# Mutating a nanobody against ClpS

The target is the bacterial ATP-dependent Clp protease adapter protein ClpS: MPDLPDRADDAEVLSETASKLEKPKLYKVLLHNDDFTTMDFVVFILSHVFSRPEAESIAIMLQVHNEGVGVAGIYPYEIATMKADKATNLAKAREFPLLCTIEEE

The starting binder is a nanobody (VHH): EVQLQESGGGLVQAGGSLRLSCAASGRTFSITLMGWFRQAPGKEREFVAEIYTGSDVTYYADSVKGRFTISRDNAKNTVYLQMNSLKPEDTAVYYCAANVNFGKGPDYWGQGTQVTVSS

The predicted pose of the binder on its target:
Amino acid sequence: MPDLPDRADDAEVLSETASKLEKPKLYKVLLHNDDFTTMDFVVFILSHVFSRPEAESIAIMLQVHNEGVGVAGIYPYEIATMKADKATNLAKAREFPLLCTIEEE
Amino acid sequence: EVQLQESGGGLVQAGGSLRLSCAASGRTFSITLMGWFRQAPGKEREFVAEIYTGSDVTYYADSVKGRFTISRDNAKNTVYLQMNSLKPEDTAVYYCAANVNFGKGPDYWGQGTQVTVSS
């Protein structure tokens, strides 16, 4: 029985004042190191799912390799979730255990 | 199988420079990352520098940033470590290393070359 967040709040009370100043919350998509995913696959994911230029894709891959975790991108919640899911599904199709997580910035 | 052969080690005075080379041979097409580690007497082997084999993207240990530069000659399957402003604490056996997989430890190691920095 899931309790999903919804718009049970009638945000109309705040709509006029808050809407002019409101920014979307942003979320980091994190990639985590593992012993089985190949370096070239991680570079591919960063370039094609997260739209990073090649040099940045390699730099982020090396950060994850050396430090254990790295930021693939920062997006509004819905986009971050979509991209993390896409990366996860591509990794699963290749039987790679690449872990993608999301955390608020 | 991949073989890595280091060269260029030796004795140098503090403040001096030295350039190490590492030639890769064998089935080198699968190597995606090459780099250098070092081990001083009584200490654990530590990371120094690395370069992604298809580009100039590099990564350095904090202790060598600004003094050491890693580079690659794609035509020769060779990486270089230019070591400037050498200090006695840089004295170590320097090992070339290569990776295929994303995981931490290198997949291949060279035999090592001695660098000794005298005060």

The site spans a target loop, N33 to T38, and helical residues M39, D40, V42, A55, I58, A59 and M61 to E67. Numbering runs sequentially along each chain, without an antibody scheme. All structures and effects here come from computation, not experiment. Each round mutates the incumbent, the best design so far, beginning with a nanobody that has no reliable modelled pose.

## Round 1

Note on Y to F at position 52 (CDR2) with F to Y at position 102 (CDR3): predicted binding goes down. One ring loses a hydroxyl and another gains one, but no dependable pose shows why this hurts.

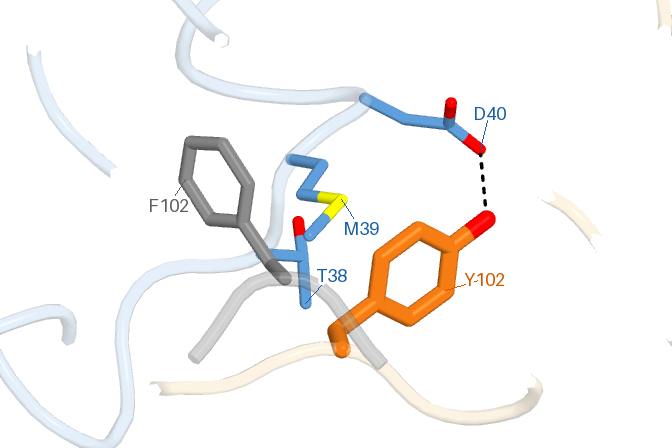
F to Y at 102 near target T38, M39 and D40, with the old binder overlaid on the new pose (old side chain gray, new orange, target blue). Here and below, any dashes link polar atoms that lie close in one sampled model; the text goes by what most predictions agree on, which may be fewer bonds.

## Round 2

If T to I at position 32 (CDR1) and F to D at position 102 are introduced, binding is expected to weaken. CDR1 becomes greasier and CDR3 trades a ring for a charge. Placement remains uncertain.

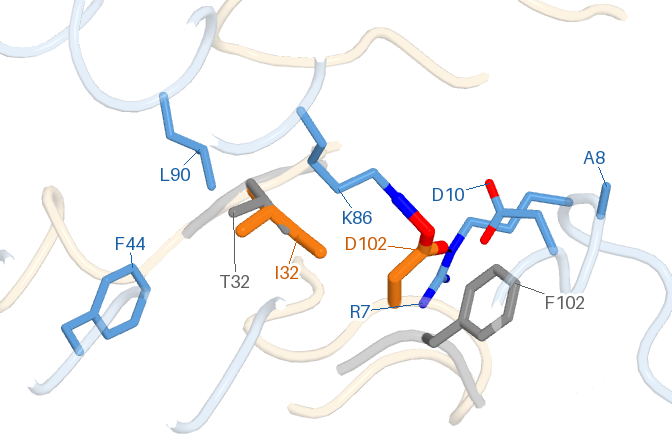
F to D at 102 and T to I at 32 with target R7, F44 and K86, the old binder overlaid on the new pose.

## Round 3

Applied to this binder, L to Y at position 33 (CDR1) with G to D at position 103 (CDR3) is predicted to be detrimental. Both add bulk, though no trustworthy contacts explain the loss.

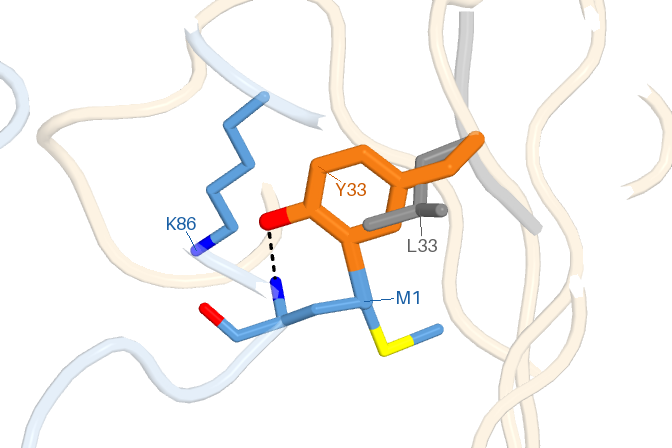
L to Y at 33 with target M1 and K86, the old binder overlaid on the new pose.

## Round 4

When it comes to L to I at position 33 with G to T at position 103, modelled binding gets worse. Both new residues branch close to the backbone, which can restrict a loop, but the pose stays unresolved.

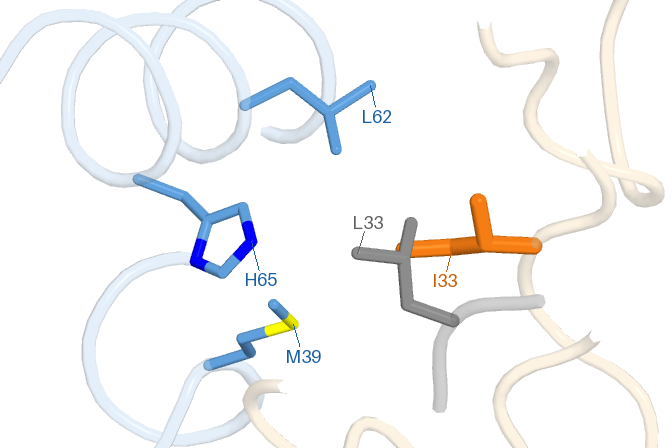
L to I at 33 with target M39, L62 and H65.

## Round 5

Note on Y to F at position 52 with K to V at position 104 (CDR3): predicted binding drops. Removing a hydroxyl and a charge yields no credible pose, and the starting sequence remains the incumbent.

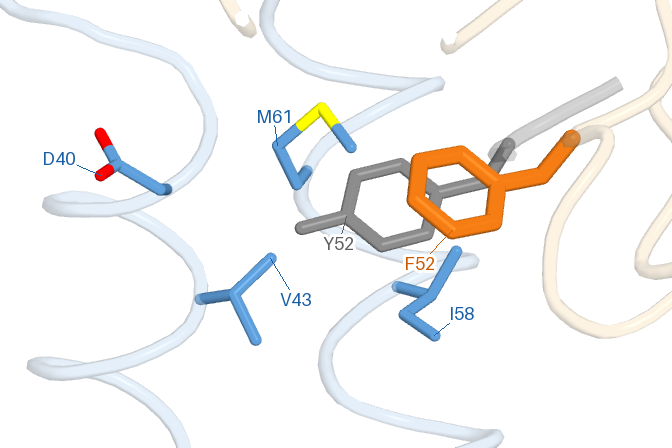
Y to F at 52 with target D40, V43, I58 and M61.

## Round 6

If N to M at position 101 (CDR3) is introduced, binding is expected to improve. A well-defined pose appears, with the methionine against target D35, F36 and T38. A flexible, nonpolar chain plausibly suits the F36 ring and helps seat this still unsettled binder. The mutation is kept.

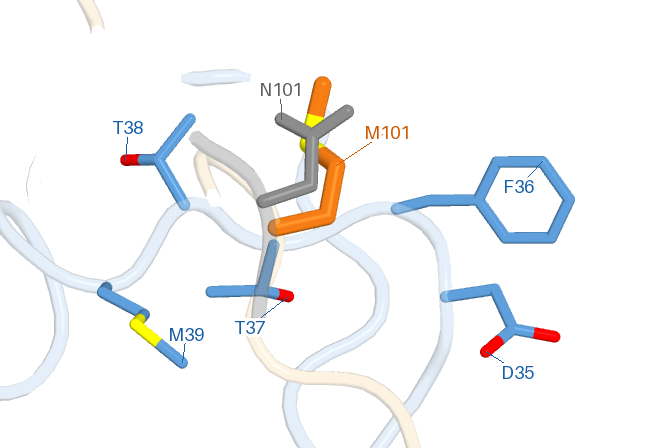
N to M at 101 with target D35, F36 and T38.

## Round 7

Applied to the incumbent, Y to F at position 59 (CDR2) with N to R at position 99 (CDR3) is predicted to be neutral. Binder Y59 only grazes target L62 and N66, whereas F59 rests against I58, A59 and L62. Binder R99 keeps target M39 and adds a hydrogen bond to H65.

Losses may offset these gains, including hydrogen bonds from binder E50 to target N66 and binder Y52 to target D40. Neither mutation is kept.

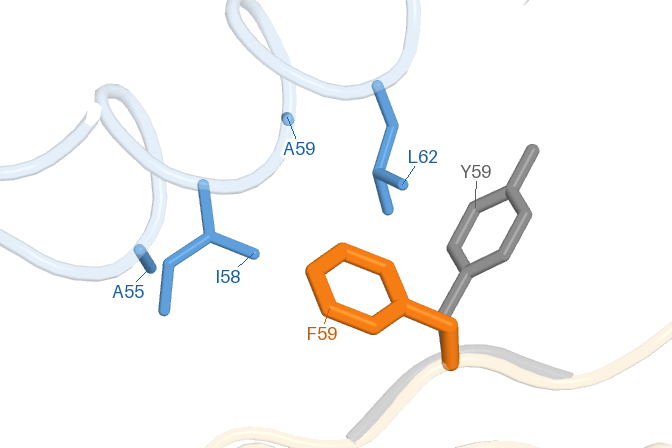
Y to F at 59 with target I58, A59 and L62, the old binder overlaid on the new pose.

## Round 8

Now, for T to V at position 32 with F to M at position 102, modelled binding gets better. Binder V32 adds target D40 to the existing M39 contact. Binder M102, like the phenylalanine, lies against target T37, V42, M61, V64 and H65, with backbone hydrogen bonds to T37 and H65. It gives up target H32 and L98 but gains M39 and a backbone bond to N33.

A flexible chain may fit this largely hydrophobic pocket better, though the two effects cannot be separated. Both mutations carry forward, despite the lost bond from binder Y52 to target D40.

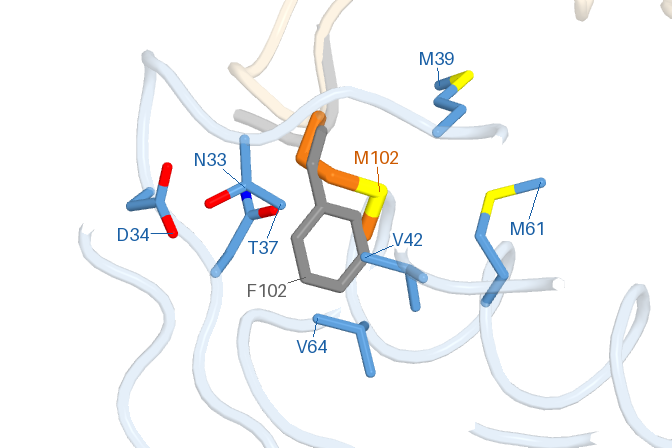
F to M at 102 with target N33, T37, M39, V42, M61 and V64.

## Round 9

Note on L to I at position 33 with M to N at position 101: predicted binding falls sharply. Binder I33 retains target M39 and L62. Binder N101 merely skims target D35 to M39, where methionine sat against T38, and binder Y52 loses target M61. Looser packing may be responsible, but neither mutation is isolated.

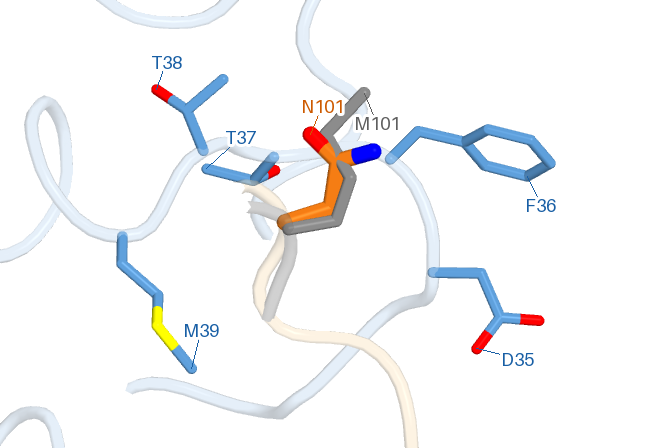
M to N at 101 with target D35 to M39.

## Round 10

If Y to F at position 52 and M to G at position 102 are introduced, binding is expected to weaken greatly. The model no longer places the binder reliably. Glycine cannot fill the pocket that methionine occupied, a likely cause, although binder Y52, previously against target I58 and M61, changes too.

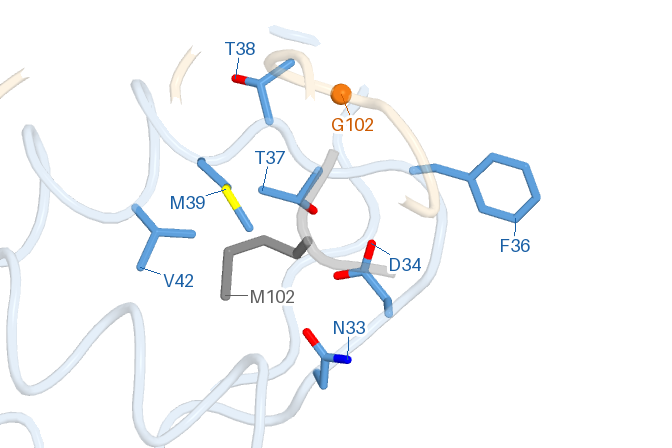
M to G at 102 with target N33, T37, M39 and V42, the variant overlaid on the earlier pose.

## Round 11

Applied to the incumbent, V to F at position 57 (CDR2) with G to E at position 105 (CDR3) is predicted to be beneficial. Valine reaches only target I58, while the ring covers A55, I58, A59 and L62, a nonpolar helix face. Binder G105 brushed target H65 and E105 has no lasting contact, but neighbouring K104 gains a hydrogen bond to the target N66 backbone. Both mutations are kept.

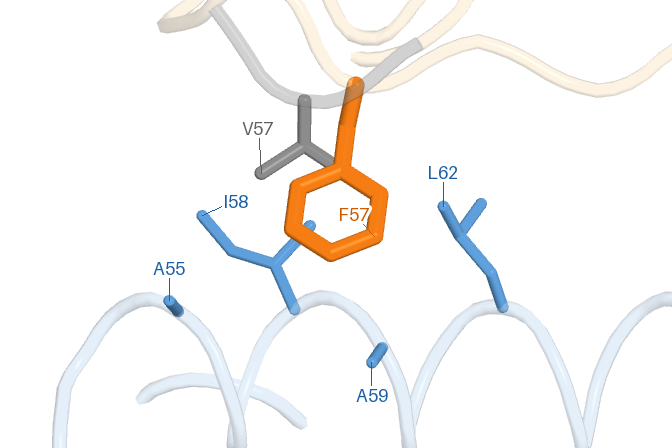
V to F at 57 with target A55, I58, A59 and L62.

## Round 12

With F to Y at position 57 and M to W at position 101, modelled binding gets worse. Binder Y57 keeps the helix contacts and adds a hydrogen bond to the target A55 backbone. Binder W101 keeps target F36, leaves D35 and gains T37, T38 and F96. These richer contacts do not explain the decline.

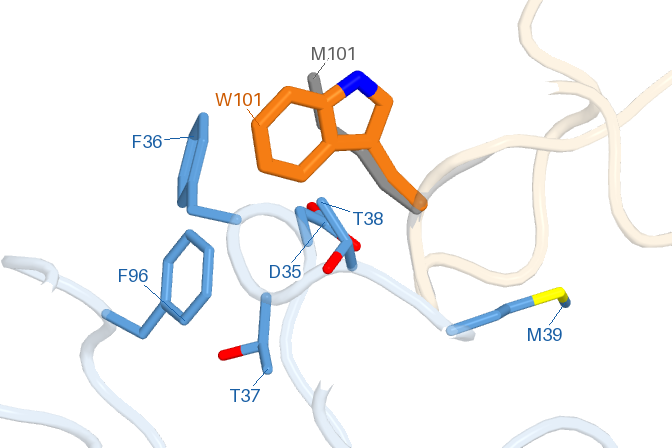
M to W at 101 with target F36, T37, T38 and F96.

## Round 13

Note on G to F at position 103: predicted binding goes down steeply. The glycine forms a backbone hydrogen bond with the target D34 backbone; with phenylalanine, the whole pose becomes uncertain. This spot probably needs glycine's small size or flexibility, consistent with the losses involving aspartate and threonine here.

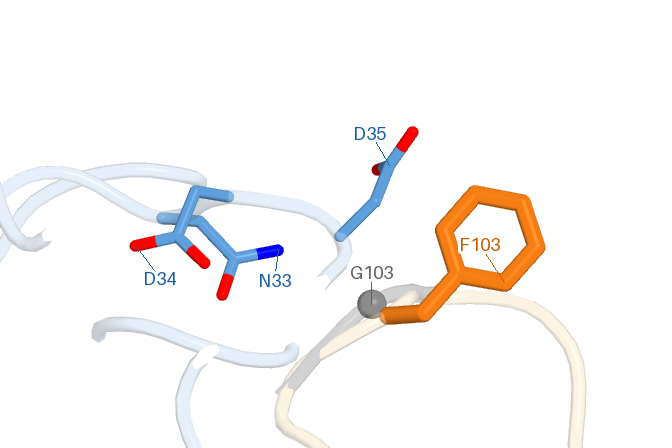
G to F at 103 with target N33, D34 and D35.

## Round 14

If M to N at position 101 is introduced alone, binding is expected to stay about the same. Packing against target D35 and F36 gives way to glancing contacts along the loop. Methionine's earlier advantage seems to fade once other positions hold the pose. The incumbent keeps M101.

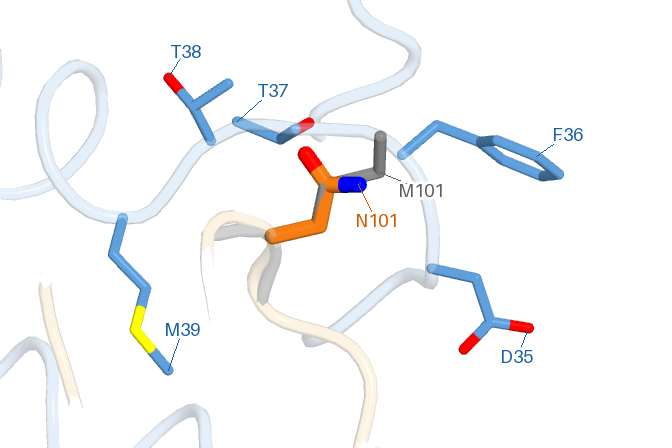
M to N at 101 with target D35 to M39.

## Round 15

Applied to the incumbent, Y to N at position 52 with N to R at position 99 is predicted to be detrimental. The shorter binder N52 loses target M61 and hardly reaches I58. Binder R99 adds target H65 to M39, but the bond from binder E50 to target N66 disappears, as in round 7. Either change could account for the cost.

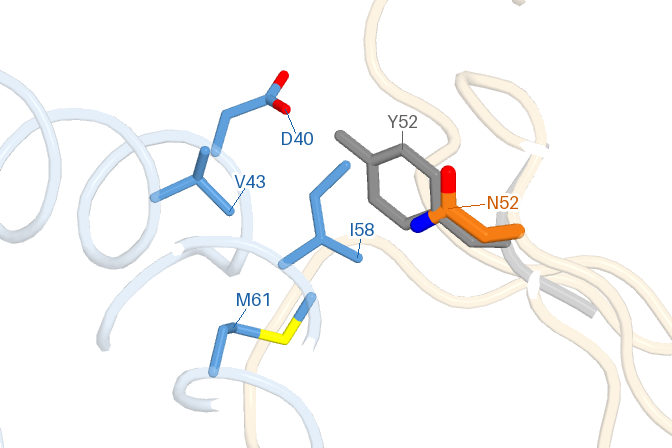
Y to N at 52 with target D40, V43, I58 and M61.

## Round 16

Now, for E to G at position 105, modelled binding gets much worse. The glutamate has no persistent target contact, and glycine just brushes target H65. Yet binder M101 loses target F36, and binder K104 loses its bond to target N66. Glutamate may therefore act indirectly, by shaping CDR3.

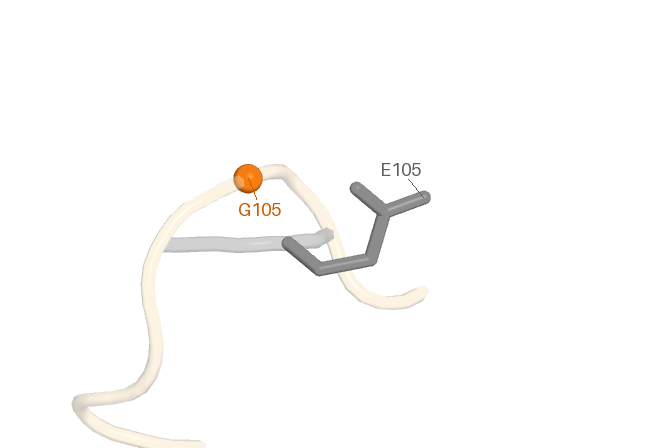
E to G at 105, with no target residue near enough to draw.

## Round 17

Note on L to I at position 33 with M to N at position 101, on the present incumbent: predicted binding goes down. Binder I33 keeps target M39 and H65 but loses L62, and binder N101 retains only target F36. Binder F57 slips off target I58 and A59, and binder E50 loses its bond to target N66. Since N101 alone is neutral, isoleucine is the likelier cause, perhaps by displacing CDR2.

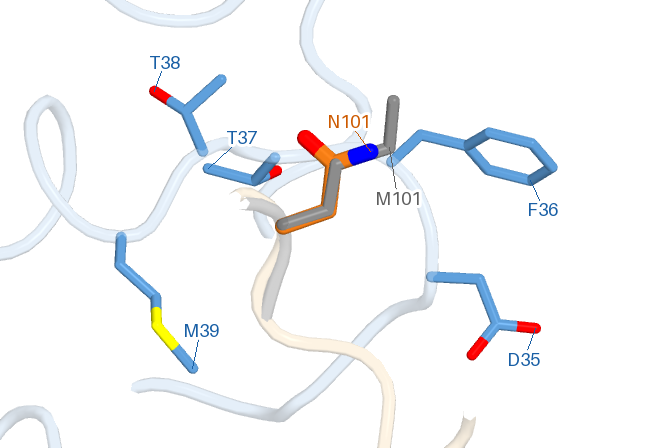
M to N at 101 with target D35 to M39.

## Round 18

If L to V at position 33 and F to H at position 57 are introduced, binding is expected to improve. The smaller binder V33 keeps target M39 but releases L62 and H65, while binder E50 gains a hydrogen bond to H65, possibly using the freed space. Binder H57 retains target A55, I58 and A59, drops L62 and bonds to the A55 backbone. Tyrosine made that bond in a losing pair, so it alone may not explain the gain. Both mutations are kept.

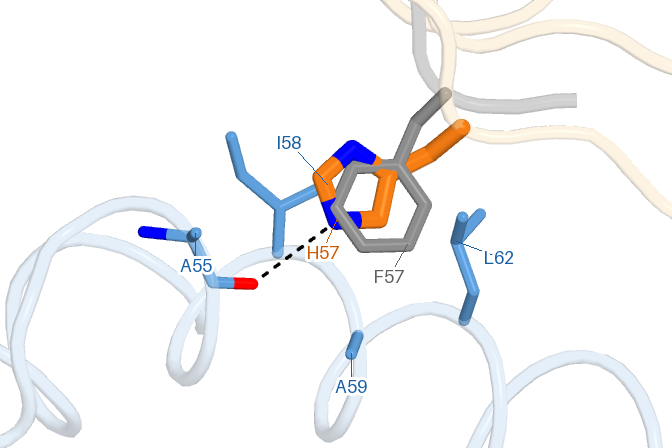
F to H at 57 with target A55, I58, A59 and L62.

## What the predictions favor

The round 18 design is the best overall, with a confident pose and far better predicted binding than the start: EVQLQESGGGLVQAGGSLRLSCAASGRTFSIVVMGWFRQAPGKEREFVAEIYTGSDHTYYADSVKGRFTISRDNAKNTVYLQMNSLKPEDTAVYYCAANVMMGKEPDYWGQGTQVTVSS

It carries six mutations: V32, V33, H57, M101, M102 and E105.

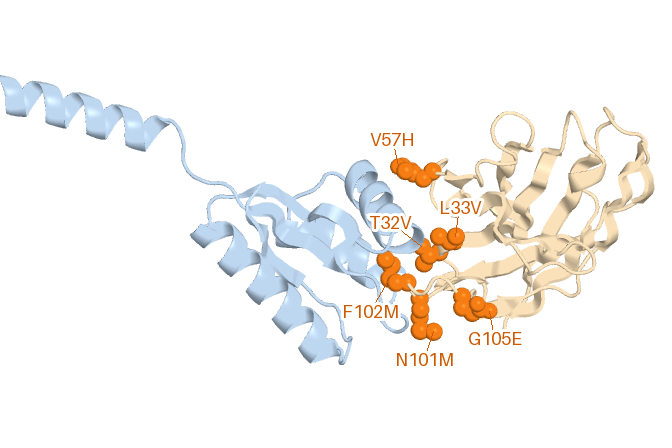
The final complex, target pale blue and binder pale orange, with mutated side chains as orange spheres.

The predictions favor a CDR3 whose backbone pairs with the target: binder V100 with M39, M102 with T37 and G103 with D34. Position 102 suits a flexible hydrophobic chain among target M39, V42, M61 and V64. Methionine at 101, against target F36, helps early but later appears replaceable by asparagine. Glutamate at 105 matters without steady contact.

Around this core, the models favor small nonpolar residues at 32 and 33, joining binder N99 against target M39. The target helix from A55 to N66 takes rings from binder H57, Y52 and Y59, while binder E50 hydrogen-bonds to target H65 and N66.

The clearest things to avoid are bulk at 103 and glycine at 105. Glycine at 102, isoleucine at 33 and replacements for Y52 also look unfavorable, though each is tested only in pairs. More contacts alone do not guarantee better predicted binding.